# MerR family transcriptional regulator (Terrabacteria group): antibody Fv interface notes

Target, MerR family transcriptional regulator: MKTVNEVSKIAGISIRTLQYYDKIGLLKPSAYSESGYRLYGDEDLKVLQSILLFKALEFPLKEIKEIITSKHYSRNLKLKDKV

Starting binder, an antibody Fv with heavy chain H and light chain L: VH: QVQLQQSGPELVRPGASVKMSCKASGYDLIYYAMHWVKQRPGQALEWIGMIFSLVNLITLNQKFRGKATLNVDKSSNTAYMQLSSLTSEDSAVYYCARQEILIFYWGQGTTLTVSS VL: DIQMTQSPASLSASVGETVTITCRASENIGNKLTWYQQKQGKSPQLLVYNANNLAEGVPSRFSGSGSGTQFSLKINSLQPEDFGGYFCQHLKGRRATFGGGTKLEVK

All structures here are modelled, and every verdict on binding rests on computed interface predictions, not on measured affinities. Binder residues carry the prefix H: or L:, numbered sequentially along each chain; residues without a prefix belong to the target.

## CDR-H1 and CDR-H3

The first mutant carries H:Y31L + H:A33P, both in CDR-H1. In the starting design, which serves as the first reference, H:Y31 lies against Y73, N76, L77 and K80, and its side chain hydrogen-bonds to the backbone of N76 and L77. H:A33 only grazes L57. The predicted affinity of the H:Y31L + H:A33P mutant for the target increases, so it becomes the new reference. H:L31 keeps Y73, N76 and L77 but gives up K80 and both hydrogen bonds, while H:P33 now rests on L53 and L57. On the light chain, L:K92 forms a salt bridge with E58, and L:R94 loses its hydrogen bond to the backbone of L57. The added greasy contact at 33 probably helps, but the two substitutions are not separated.

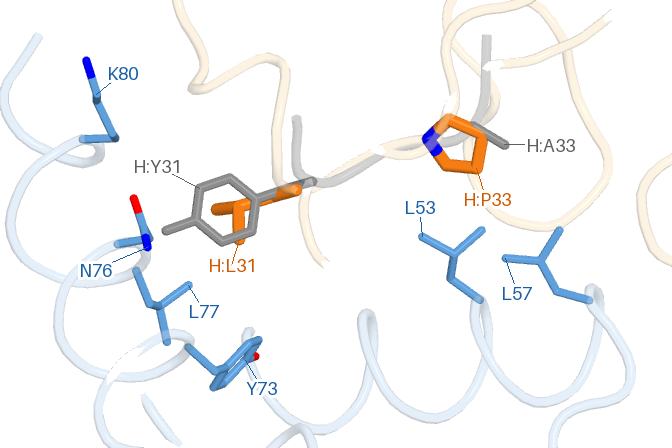
H:Y31L and H:A33P, with the old side chains gray, the new ones orange and target residues L53, L57, Y73, N76, L77 and K80 blue. Dashes in these pictures mark polar contacts in a single prediction; the text follows the consensus of the predictions, so the two can differ.

Next comes H:L102A, in CDR-H3. In the reference, H:L102 sits against A56, a small helix residue. H:L102A is predicted to leave the binder's hold on the target, versus the reference, as it was, and the reference stays. H:A102 has no lasting contact with the target, while L:R94 regains its hydrogen bond to the backbone of L57. The shorter side chain presumably cannot reach A56, and that contact seems to be worth little by itself.

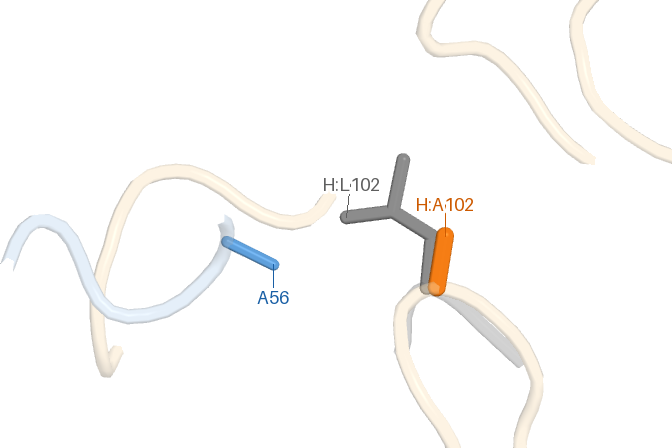
H:L102A beside target residue A56.

The H:I30V mutant returns to CDR-H1, where H:I30 leans on N76. Once this substitution is adopted, the binder is predicted to bind the target as before, so it is not carried forward. H:V30 is slightly smaller and no longer holds a steady contact with N76. The likely reading is that this contact contributes little, since losing it costs nothing visible in the prediction.

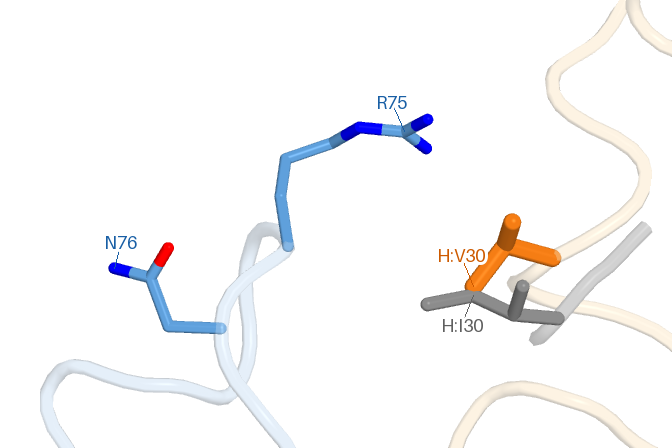
H:I30V near target residues R75 and N76.

## CDR-L3

This mutant combines L:G93Y + L:R94N. In the reference, L:G93 skims A56, L57 and E58, and L:R94 makes only a light contact with L57. With L:G93Y + L:R94N, affinity for the target will probably decrease, and by a large margin, so the reference stands. L:Y93 does find partners: a backbone-to-backbone hydrogen bond with L57, and contact with E58 and F59. L:N94 merely brushes F59. But the whole binder shifts. H:L54 and H:N56 pick up new contacts around H72, N76 and L77, while H:I30 loses N76, and H:P33 and H:F52 both lose L57. A bulky tyrosine in place of glycine may be what forces the shift, though the pair leaves the share of each substitution open.

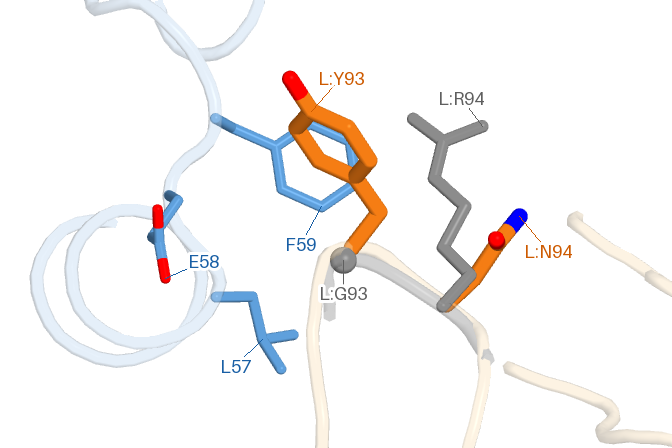
L:G93Y and L:R94N, with the old binder laid onto the new pose, near target residues L57, E58 and F59.

## The start of CDR-H1

H:D28N swaps an acid for its neutral amide. H:D28 passes close to N76 and K80 without settling on either. If the binder is edited by H:D28N, it is predicted to bind the target more strongly, and the mutant becomes the new reference. The side chain of H:N28 hydrogen-bonds to N76, to both its backbone and its side chain. Because this substitution stands alone, the predicted gain belongs to it. An amide can both donate and accept hydrogen bonds, which probably suits it to N76 better than a carboxylate, even with the positive K80 nearby.

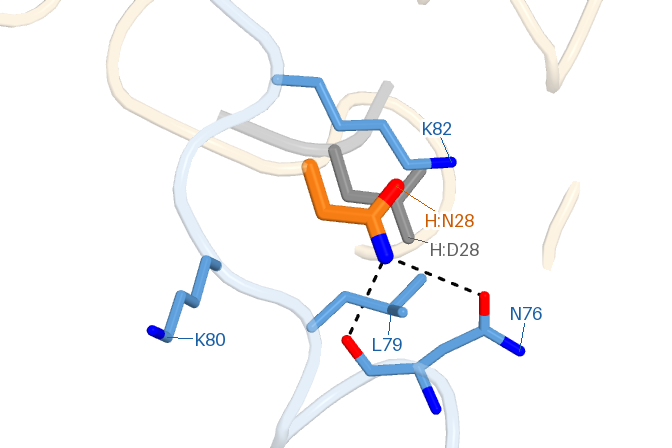
H:D28N near target residues N76, L79, K80 and K82.

The following mutant pairs H:G26E + H:P33I. H:G26 lightly touches V83, near the end of the target chain, whereas H:P33 rests on L53 and L57. The predicted affinity of the H:G26E + H:P33I mutant decreases severely, and the reference is kept. The model does not place either new side chain reliably, so no new contacts can be read from it. Isoleucine is as greasy as the surface it faces, so polarity does not explain the loss at 33, and the cause remains unclear, as does the blame for each substitution.

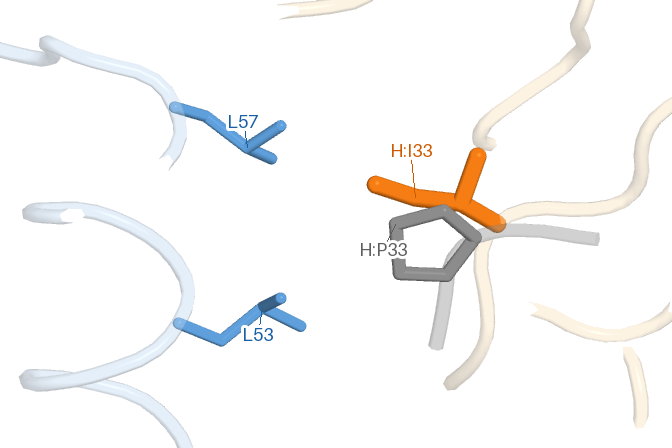
H:P33I near target residues L53 and L57.

H:G26Y tests the same glycine with a large aromatic side chain. The starting point is unchanged: H:G26 has only its slight contact with V83. H:G26Y is predicted to leave the hold of the binder on the target no tighter and no looser than the reference, which therefore stays. H:Y26 reaches K80, D81 and V83, but only in passing. Size alone seems to be tolerated here without being rewarded, probably because the ring finds no firm partner.

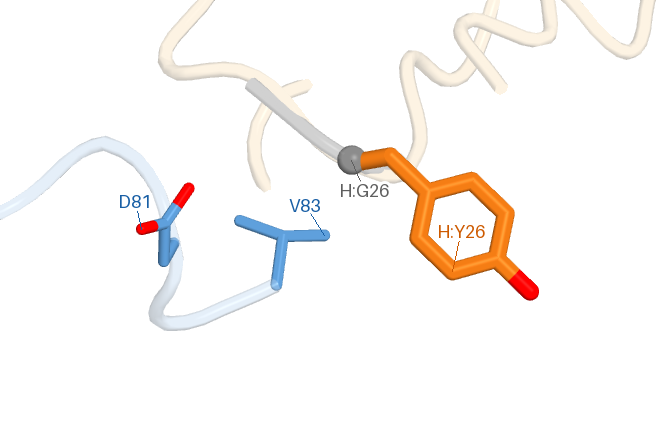
H:G26Y near target residues D81 and V83.

## Across the heavy-chain loops

H:L31F + H:I101L changes one residue in CDR-H1 and one in CDR-H3. H:L31 lies against Y73, N76 and L77, and H:I101 against L52. Once H:L31F + H:I101L is adopted, the binder is predicted to bind the target more loosely, and the reference remains. The direct contacts look intact: H:F31 keeps all three partners and adds K80, and H:L101 still meets L52. The losses lie elsewhere, in both hydrogen bonds from H:N28 to N76 and in the contact between H:L54 and F54. The larger ring at 31 may disturb its neighbor at 28, but the pair does not prove it.

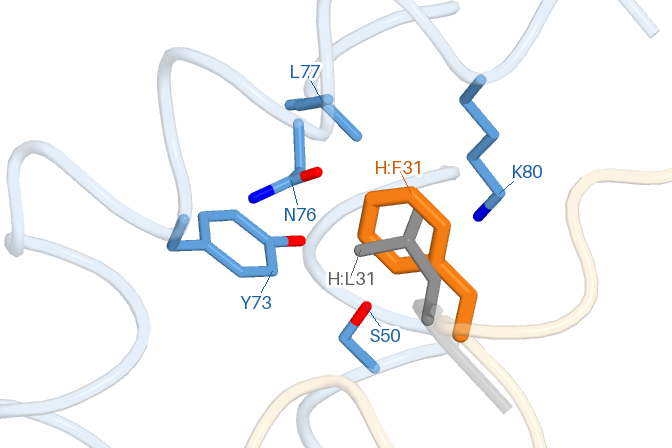
H:L31F near target residues S50, Y73, N76, L77 and K80.

H:F52N moves to CDR-H2, where the aromatic ring of H:F52 covers F54 and L57. In the event of H:F52N, affinity for the target will probably decrease, and the substitution is not kept. H:N52 makes only faint contact with the same two residues. A small polar amide is likely a poor match for a greasy patch that a phenylalanine fills.

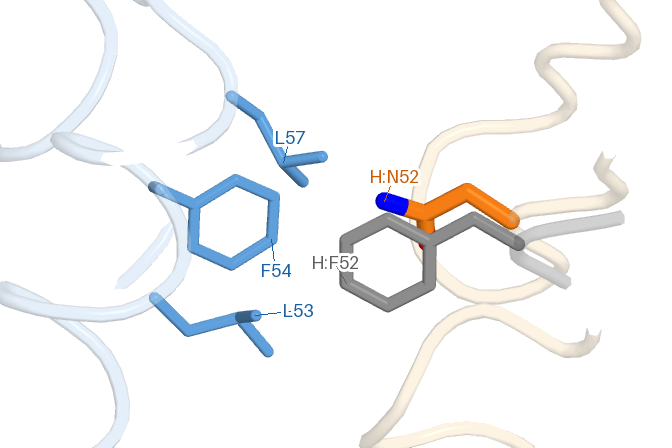
H:F52N near target residues L53, F54 and L57.

H:N28M + H:I101H alters both ends of the heavy-chain contact. H:N28 holds its hydrogen bonds to N76, and H:I101 rests on L52. If the binder is edited by H:N28M + H:I101H, it is predicted to bind the target far less strongly, so the reference stays. H:M28 turns to L79, K80 and V83, and H:H101 still touches L52, but the binder shifts on the target and the salt bridge between L:K92 and E58 is gone. Methionine cannot replace the hydrogen bonds of asparagine, which is a likely part of the loss; the share due to histidine is unknown.

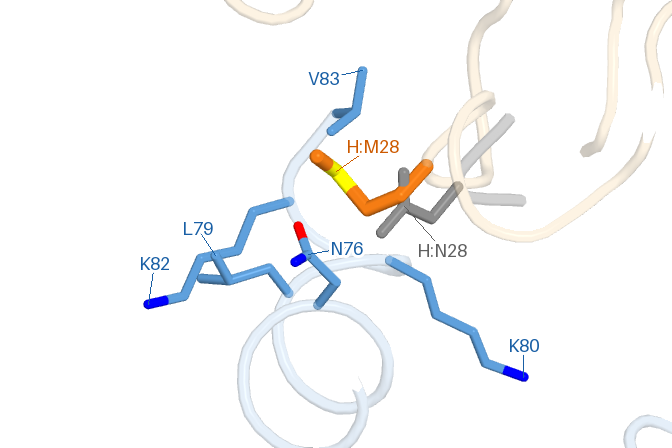
H:N28M near target residues N76, L79, K80, K82 and V83.

The next mutant is H:Y32A + H:V55T. H:Y32 has a glancing contact with L53, and H:V55, in CDR-H2, sits against F54 and I67. The predicted affinity of the H:Y32A + H:V55T mutant is maintained, and the reference does not change. H:A32 still grazes L53, while H:T55 trades F54 and I67 for F59. Threonine is close to valine in size, which may be why the swap is absorbed. A small gain and a small loss could also be cancelling out within the pair.

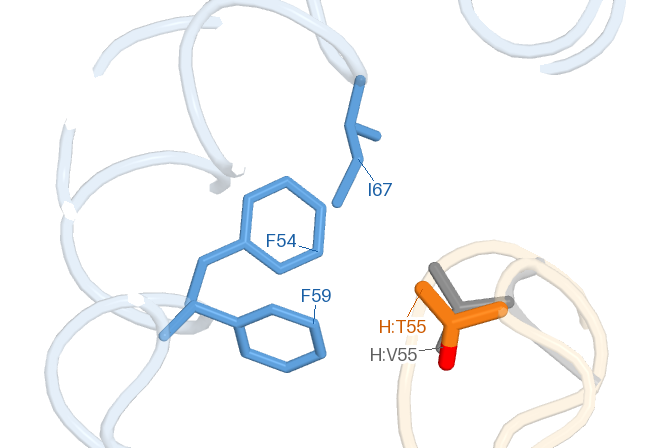
H:V55T near target residues F54, F59 and I67.

H:G26A makes the smallest possible addition at position 26, where glycine has its light touch on V83. H:G26A is predicted to leave the binder's grip on the target just as it was, and the reference stays. The model now shows a backbone-to-backbone hydrogen bond between H:A26 and K82. It brings no visible benefit, and the contacts do not say why.

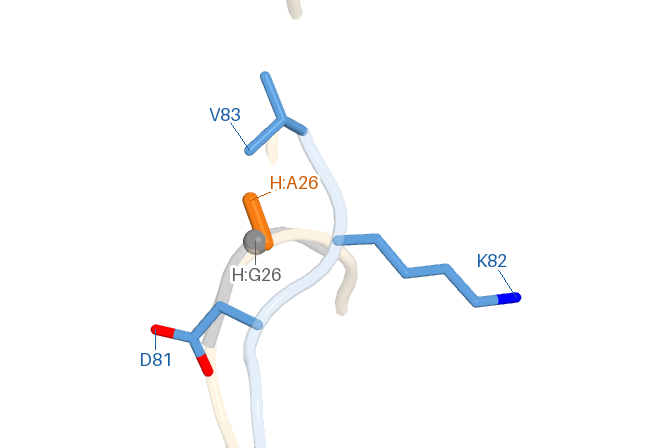
H:G26A near target residues D81, K82 and V83.

H:F52G removes the side chain that covers F54 and L57. Once H:F52G is adopted, the binder is predicted to bind the target more loosely, so the phenylalanine stays. H:G52 has no lasting contact with the target. With no side chain to offer, glycine probably leaves the greasy surface of F54 and L57 uncovered.

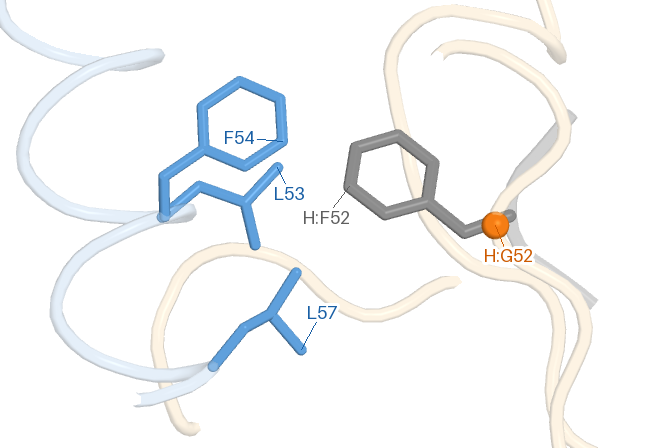
H:F52G near target residues L53, F54 and L57.

H:Y27K exchanges an aromatic residue for a positive charge at a CDR-H1 position that has no steady target contact. In the event of H:Y27K, affinity for the target will probably stay put, and the reference is unchanged. H:K27 makes no steady contact either, which fits the flat result.

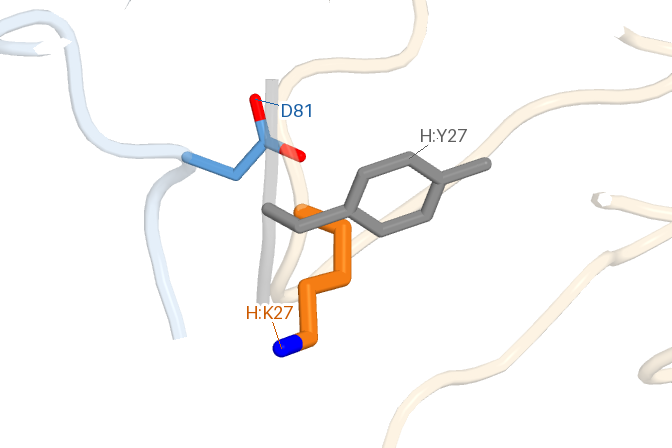
H:Y27K near target residue D81.

The last mutant is H:P33A + H:L102N. H:P33 rests on L53 and L57, and H:L102 on A56. If the binder is edited by H:P33A + H:L102N, it is predicted to bind the target less strongly, and the reference holds. Both new side chains only skim their old partners. H:Y32 and L:R94 gain contacts with L53 and L57, but H:N28 loses its hydrogen bond to the N76 side chain, and L:K92 loses its salt bridge with E58. Less greasy contact is a likely cause, though the pair hides which substitution matters more.

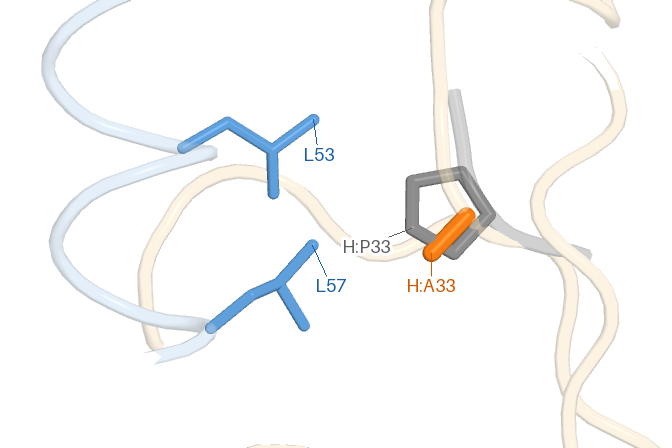
H:P33A near target residues L53 and L57.

## The final design

The best design overall is the reference reached with H:D28N. It carries H:D28N, H:Y31L and H:A33P, and is predicted to bind far better than the starting design.

Final binder: VH: QVQLQQSGPELVRPGASVKMSCKASGYNLILYPMHWVKQRPGQALEWIGMIFSLVNLITLNQKFRGKATLNVDKSSNTAYMQLSSLTSEDSAVYYCARQEILIFYWGQGTTLTVSS VL: DIQMTQSPASLSASVGETVTITCRASENIGNKLTWYQQKQGKSPQLLVYNANNLAEGVPSRFSGSGSGTQFSLKINSLQPEDFGGYFCQHLKGRRATFGGGTKLEVK

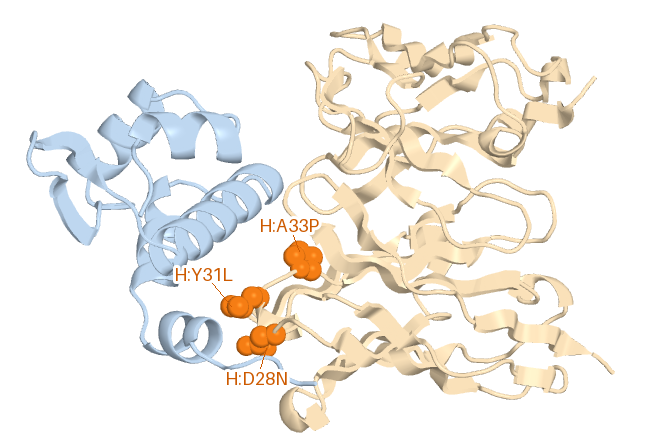
The whole final complex, with the target pale blue, the binder pale orange and the side chains that differ from the start as orange spheres.

## What this target wants from a binder

The predictions favor a greasy heavy-chain surface over L52, L53, F54, A56 and L57, with a precise polar contact at N76. The clearest requirement is H:52: it wants a large aromatic side chain, since asparagine and glycine each weaken the predicted binding on their own. H:28 favors asparagine over aspartate, also shown in isolation; methionine fares badly there, but only alongside H:I101H.

H:31 and H:33 favor leucine and proline as a pair. Phenylalanine at 31, and isoleucine or alanine at 33, appear only in weaker mutants that carry a second substitution, so their own effects stay open. The same caution covers leucine and histidine at H:101.

H:26, H:27, H:30 and H:102 tolerate the single changes tried, though asparagine at 102 and glutamate at 26 occur in weaker pairs. H:32 and H:55 tolerate their joint change. In CDR-L3, it seems wise to avoid the combination of tyrosine at L:93 and asparagine at L:94, and to keep L:K92 available for E58, although that lysine is never tested directly.